Reading nanobody mutations against the CzrA repressor

The target was CzrA, a helix-turn-helix transcriptional repressor from Bacillota. The site was mostly helical, with an aromatic and polar stretch on one side and a run of charged residues on the other.

Target sequence: MSVKKPHHHPNSPCLENLPFDAEVADRLAGIFKQVGDPTRLKIFWLLCQQEECVTNIAYLLDMSSPAISHHLKSLKLADLVESERKGKEMFYRPKSNKPARLLEKILSQTFE

Starting nanobody: QVQLQESGGGLVQPGGSLRLSCAASGSTFRPFKMGWYRQAPGKQREQVATILLLGDADYADSVKGRFTISRDNAKNTVYLQMNSLKPEDTAVYYCNAKTPPLGAKVTQSWGQGTQVTVSS

Residues are numbered sequentially along each chain, without an antibody numbering scheme. All structures and binding changes here were computed from modelled interfaces, and none was measured.

In the starting nanobody, CDR1 packed F29 against target Q49 and Q50, and F32 against target W45, S108 and E112. CDR2 laid L52, L53 and L54 on the region around target E104, while its D56 paired with target K105. Binder K33 and K98 both formed salt bridges to target E112. Each mutant was built on the running best and compared with it.

P100R, in CDR3, left predicted binding about the same. The proline had only grazed target Q49. Arginine made a backbone hydrogen bond to Q49, packed on target F111 and hydrogen bonded to its backbone. Those extra contacts brought no net gain, so the starting design remained the running best.

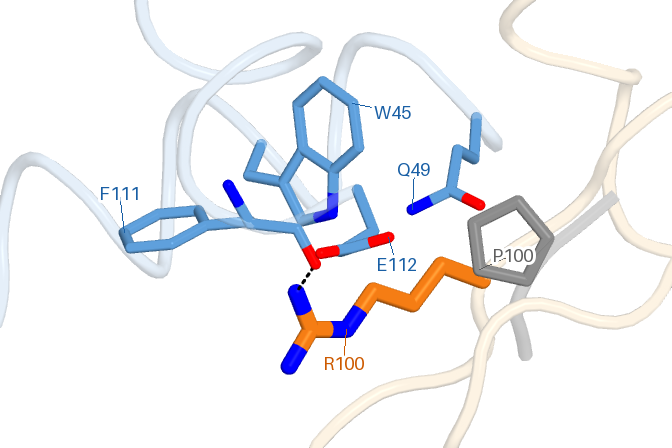
P100R near target W45, Q49 and F111, with the old side chain gray, the new one orange and target residues blue. These views use one predicted model apiece and draw its polar contacts as dashes; the discussion ignores those that don't recur across predictions.

T28I+L54V+V106L was expected to hurt, and the complex could not be modelled with confidence. Binder T28 and V106 had been peripheral, whereas L54 had packed on target P94, A100, R101 and E104. A shorter valine might fill that spot poorly, though the three mutations could not be separated.

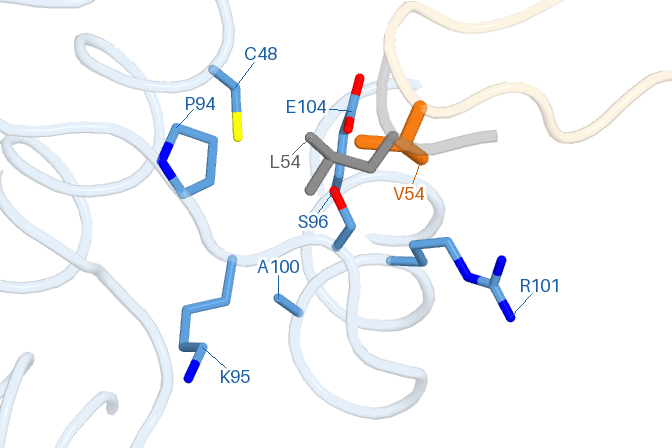
L54V among target P94, A100, R101 and E104.

With F29M+L54H+D56E, predicted binding was weaker, and again no reliable pose emerged. The mutant exchanged the ring on target Q49 and Q50 for a flexible chain, made position 54 more polar and lengthened the acid that paired with target K105. Any of these could have contributed.

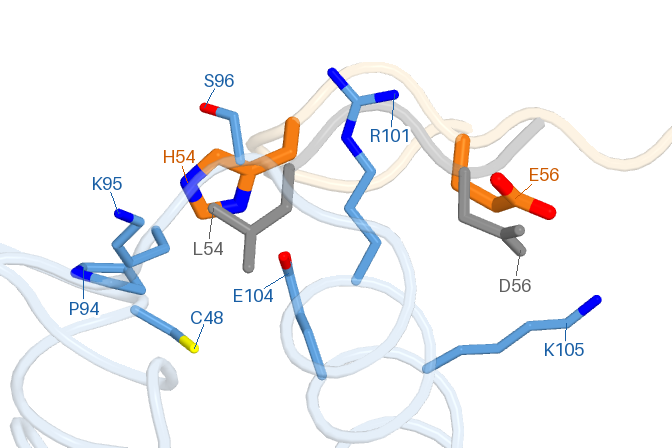
L54H and D56E beside target P94, R101, E104 and K105.

P100A was expected to enhance affinity greatly. Where proline had just brushed target Q49, alanine made a backbone hydrogen bond to target W45. Replacing proline frees a backbone NH and relaxes the loop, but arginine had offered that too without a gain, so alanine's small size probably mattered as well. This became the running best.

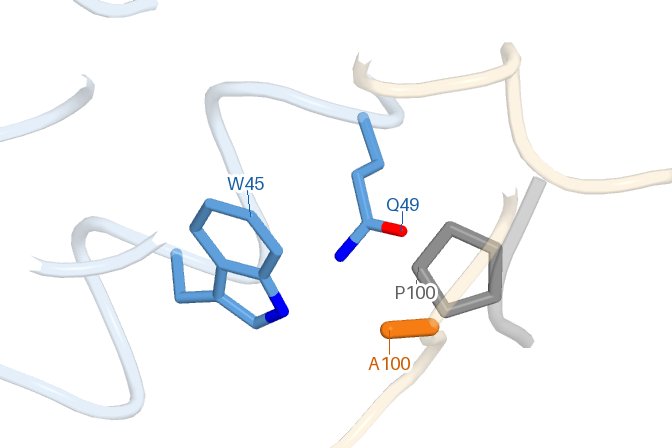
P100A next to target W45 and Q49.

L53T+K105T+Q108E made predicted binding stronger again. Binder L53 had packed on target C48 and Q49. Threonine kept its backbone hydrogen bond to target E104 and added bonds to the E104 side chain and the C48 backbone, suggesting that a small hydroxyl suited this polar spot. Binder A100 also gained a backbone bond to target Q49. The two CDR3 positions had no steady target contact before or after, but their share of the gain was unknown. All three mutations were carried forward.

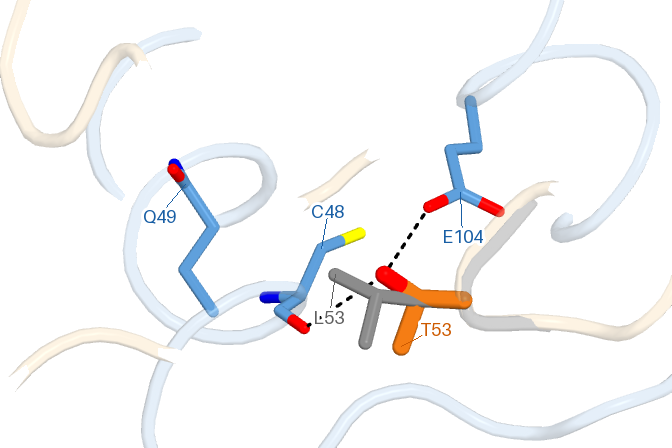
L53T with target C48, Q49 and E104.

F29Y+F32L+P101V was expected to reduce affinity. In the running best, F29 also reached target L46, which tyrosine no longer did. Leucine at 32 held on to target W45 but lost S108, and position 101 still only skimmed target Q49. The salt bridge from binder K98 to target E112 and the bond from binder A100 to target W45 also disappeared, so the disturbance seemed to spread beyond the mutated residues.

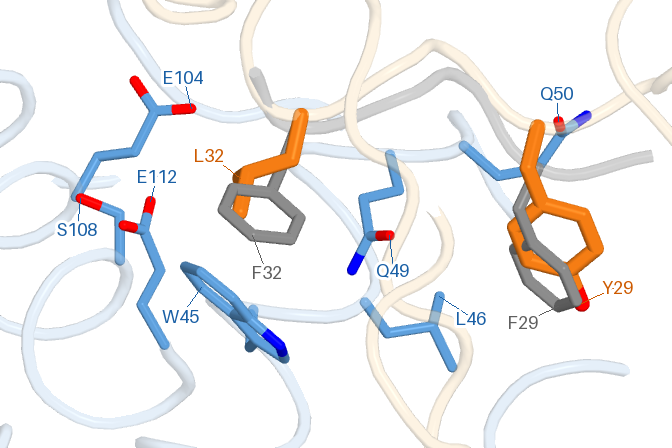
F32L and F29Y near target W45, L46, Q49, Q50 and S108.

Predicted binding was much weaker for A100R+T105P+V106P. Arginine again reached target F111 and kept the backbone bond to Q49, but lacked alanine's bond to W45. Binder V106 had packed on target F111, which proline hardly reached, and position 105 stayed out of contact. Two adjacent prolines may also have restricted the shape of CDR3.

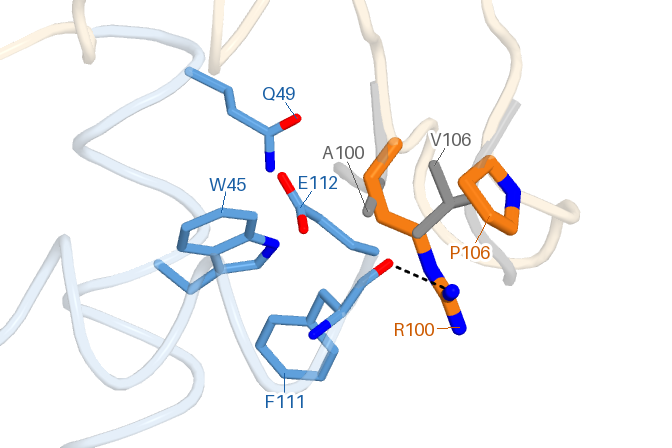
A100R and V106P with target W45, Q49, F111 and E112.

R30L+T53D+V106T was expected to hurt badly and gave no trustworthy pose. Binder R30 had packed on target Q49 and shared a backbone hydrogen bond with it, while V106 had provided a nonpolar contact to target F111. Aspartate at 53 would put a negative charge where threonine had bonded to target E104, a plausible but unisolated cause.

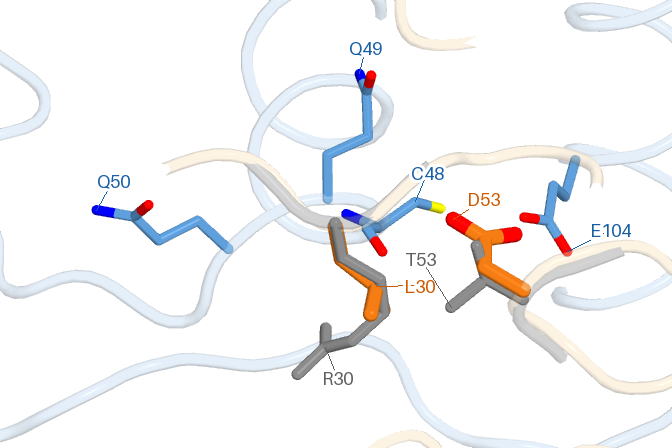
R30L and T53D, laid onto the earlier design's pose, near target C48, Q49 and E104.

L52Y gave weaker predicted binding. Leucine had packed on target E104, K105 and S108, and tyrosine retained only the latter two. A new salt bridge from binder D58 to target K105 did not make up the difference. The larger ring apparently fitted this helix face less well.

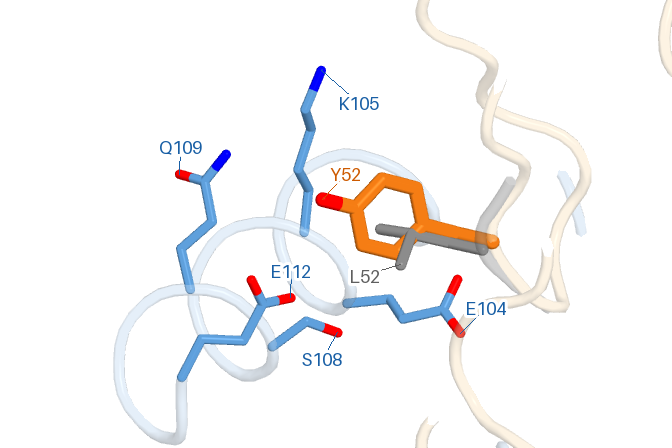
L52Y against target E104, K105 and S108.

T53P was also expected to reduce affinity. All of threonine's hydrogen bonds to target C48 and E104 vanished, leaving only packing on E104. Proline has neither a hydroxyl nor a backbone NH, so this supported the idea that hydrogen bonding mattered here.

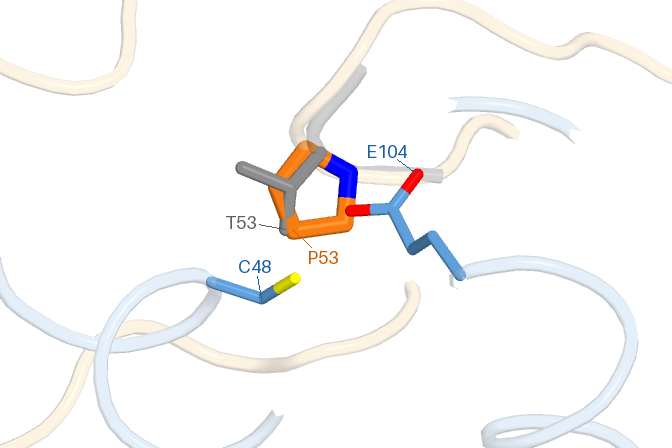
T53P beside target C48 and E104.

For R30L+L52Y+D56E, predicted binding was weaker. Leucine at 30 preserved both the packing and the backbone bond with target Q49, so neither needed arginine. Tyrosine at 52 again lost target E104. The longer acid at 56 switched from target K105 to target K98 and R101, while binder D58 picked up K105. Even with these salt bridges, the mutant fell short, as L52Y alone had.

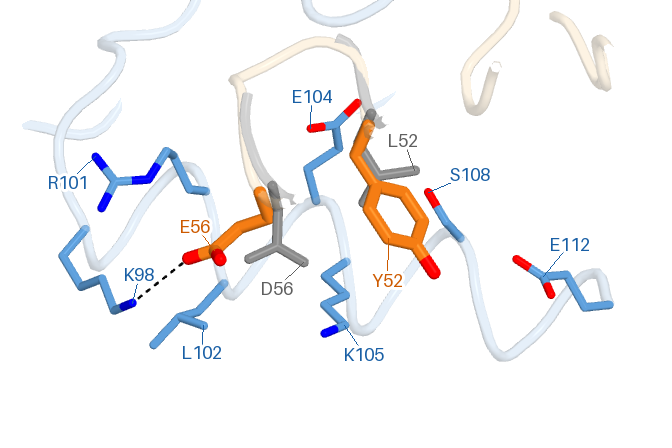
L52Y and D56E with target K98, R101, E104 and K105.

T28Y+F32L+L52E was expected to reduce affinity sharply. Tyrosine at 28 turned a glancing contact with target Q50 into packing and hydrogen bonded to the target's own E52. However, leucine at 32 traded target S108 for Q49, and binder A100 lost its bond to Q49. Glutamate at binder position 52 replaced leucine's packing with a negative charge close to target E104, and that repulsion was a likely contributor.

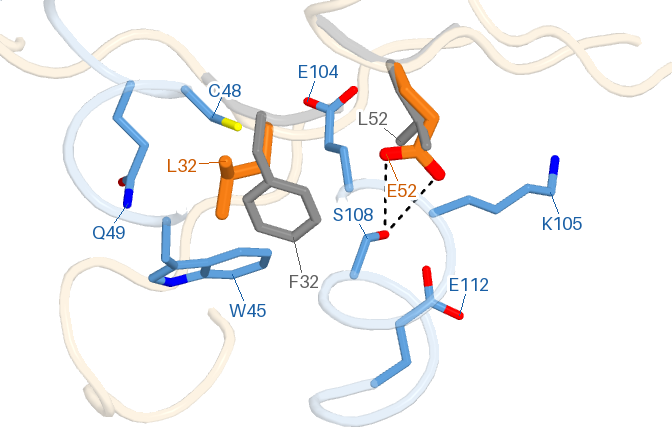
F32L and L52E near target W45, Q49, E104 and S108.

L52Y+T53P+L54R made predicted binding far weaker, with no dependable pose. It combined two mutations that were each unfavorable alone with an arginine where leucine had packed on target P94 and R101. A positive charge might sit poorly beside R101, but its own cost could not be read from this mutant.

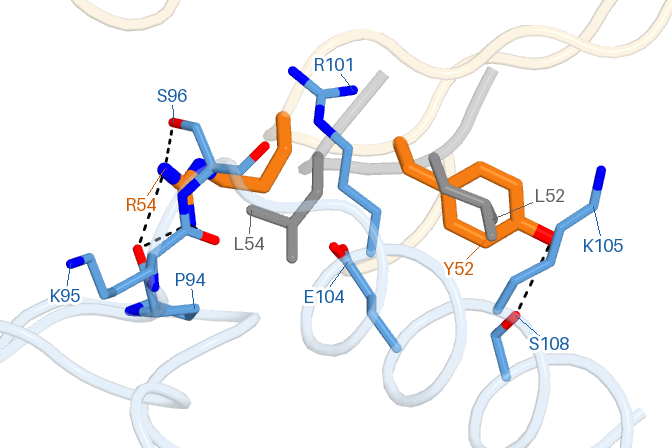
L54R and L52Y near target P94, R101, E104 and K105.

T53L+A100P+E108Q was expected to hurt a great deal. It restored the starting sequence except for binder T105. Leucine at 53 returned to packing on target C48 and Q49 and kept only the backbone bond to E104. Proline at 100 packed on Q49 but lost both hydrogen bonds, and position 108 still touched nothing steadily. Binder R30 also let go of target Q49, although binder D58 gained a salt bridge to target K105. Evidently T105 alone could not sustain the earlier gains.

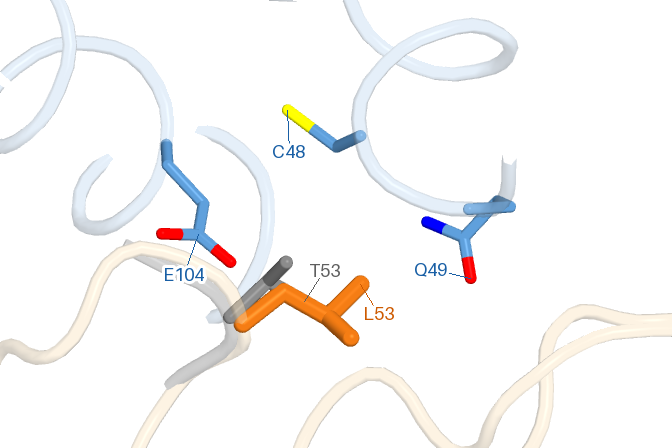
T53L with target C48, Q49 and E104.

Predicted binding was weaker with F32I. Like leucine before it, isoleucine stayed on target W45 but lost S108. Contact with target Q49 and the salt bridge from binder D58 to target K105 did not compensate. Phenylalanine's broad, flat ring seemed better able to span W45 and S108 than a branched aliphatic chain.

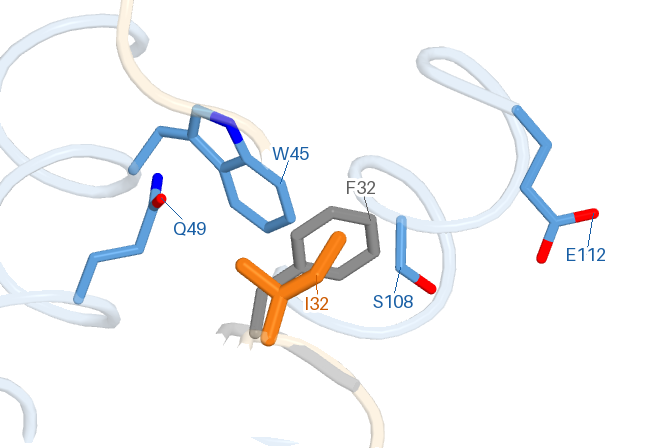
F32I near target W45, Q49 and S108.

F29Y on its own was expected to hurt. Phenylalanine had packed on target L46, Q49 and Q50, whereas tyrosine kept only Q49, although binder L102 gained contact with target L61. Both tyrosine mutants lost L46, suggesting that the added hydroxyl was hard to accommodate near that nonpolar side chain.

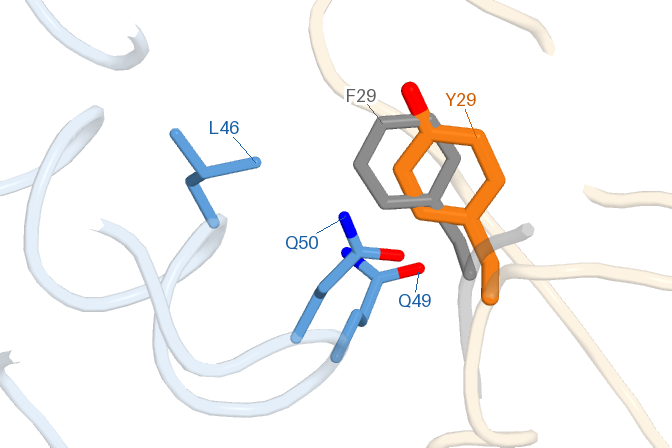
F29Y beside target L46, Q49 and Q50.

D56R was expected to lower affinity substantially. Aspartate had formed a salt bridge with target K105. Arginine packed on target R101 and K105, but brought its positive charge close to the lysine. Turning an attraction into a repulsion was the likely explanation.

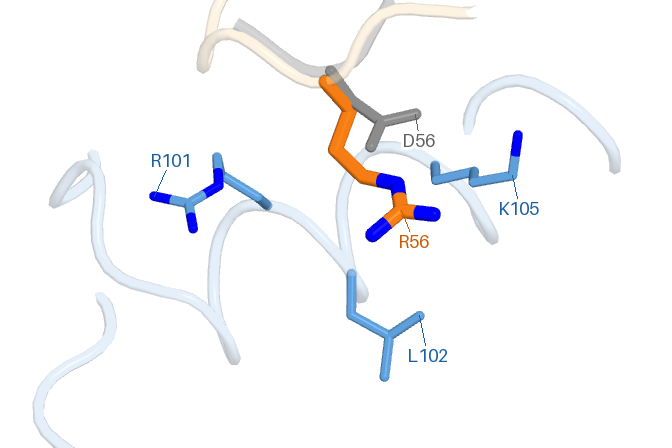
D56R near target R101 and K105.

With L54D, predicted binding was much weaker and the nanobody could not be placed confidently. This isolated position 54, where leucine had nestled among target P94, A100, R101 and E104 with a backbone bond to E104. Aspartate offers little nonpolar surface and would bring a like charge toward E104, both plausible reasons for the loss.

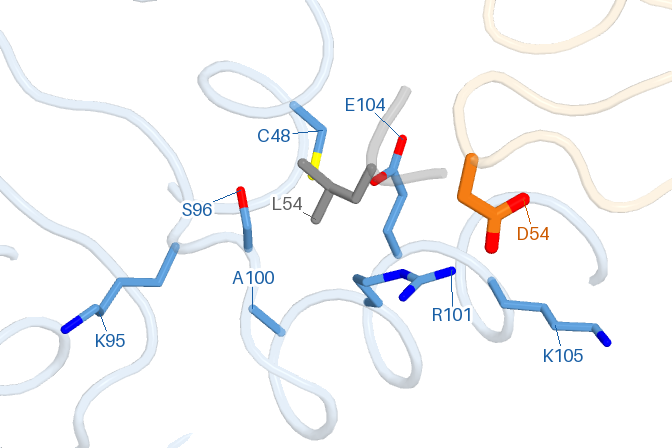
L54D among target A100, R101 and E104.

L54Y+A100R+P101A was expected to hurt severely, and its pose was likewise uncertain. It put a bulky ring into leucine's spot by target P94, replaced the alanine that bonded to target W45 and Q49, and altered a marginal proline. Blame could not be assigned, but every mutant that replaced binder L54 had lost a confident pose.

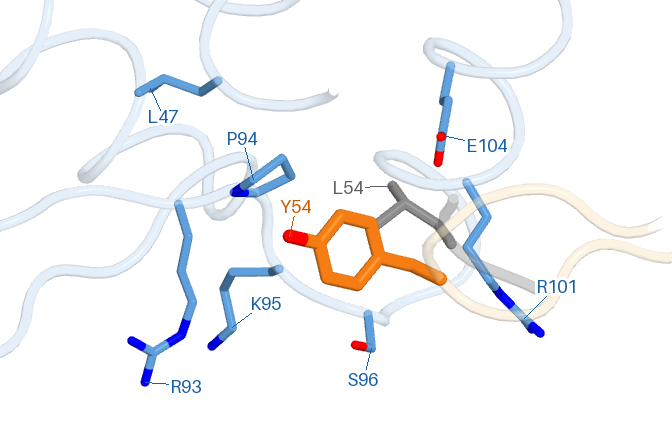
L54Y near target P94, R101 and E104.

The overall best was the starting nanobody with L53T+P100A+K105T+Q108E. Its predicted binding was much stronger than at the start, with moderate confidence in the modelled interface.

Final nanobody: QVQLQESGGGLVQPGGSLRLSCAASGSTFRPFKMGWYRQAPGKQREQVATILTLGDADYADSVKGRFTISRDNAKNTVYLQMNSLKPEDTAVYYCNAKTAPLGATVTESWGQGTQVTVSS

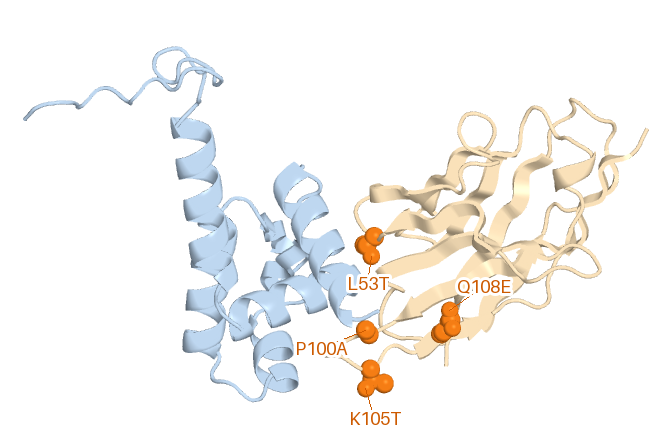
The whole final complex, with the target pale blue, the binder pale orange and side chains differing from the start as orange spheres.

Around target E104, the predictions favored a CDR2 with leucines at 52 and 54 for packing, a threonine between them for hydrogen bonds to target C48 and E104, and aspartate at 56 facing target K105. Around target W45 and Q49, they favored phenylalanines at binder 29 and 32, and a small alanine at binder 100 with its backbone free to bond. Binder K33 and K98 paired with target E112, and binder L102 and V106 packed on target L46 and F111, though none of these four was tested alone.

The predictions argued against replacing binder L54, placing acids near target E104 or a positive charge near target K105, and using proline at binder 53 or 100. Tyrosine at binder 29 or 52 and aliphatic replacements at 32 were also disfavored. Extra contacts alone were a poor guide, and the favored side chains were those whose size and charge preserved the packing and backbone hydrogen bonds around them.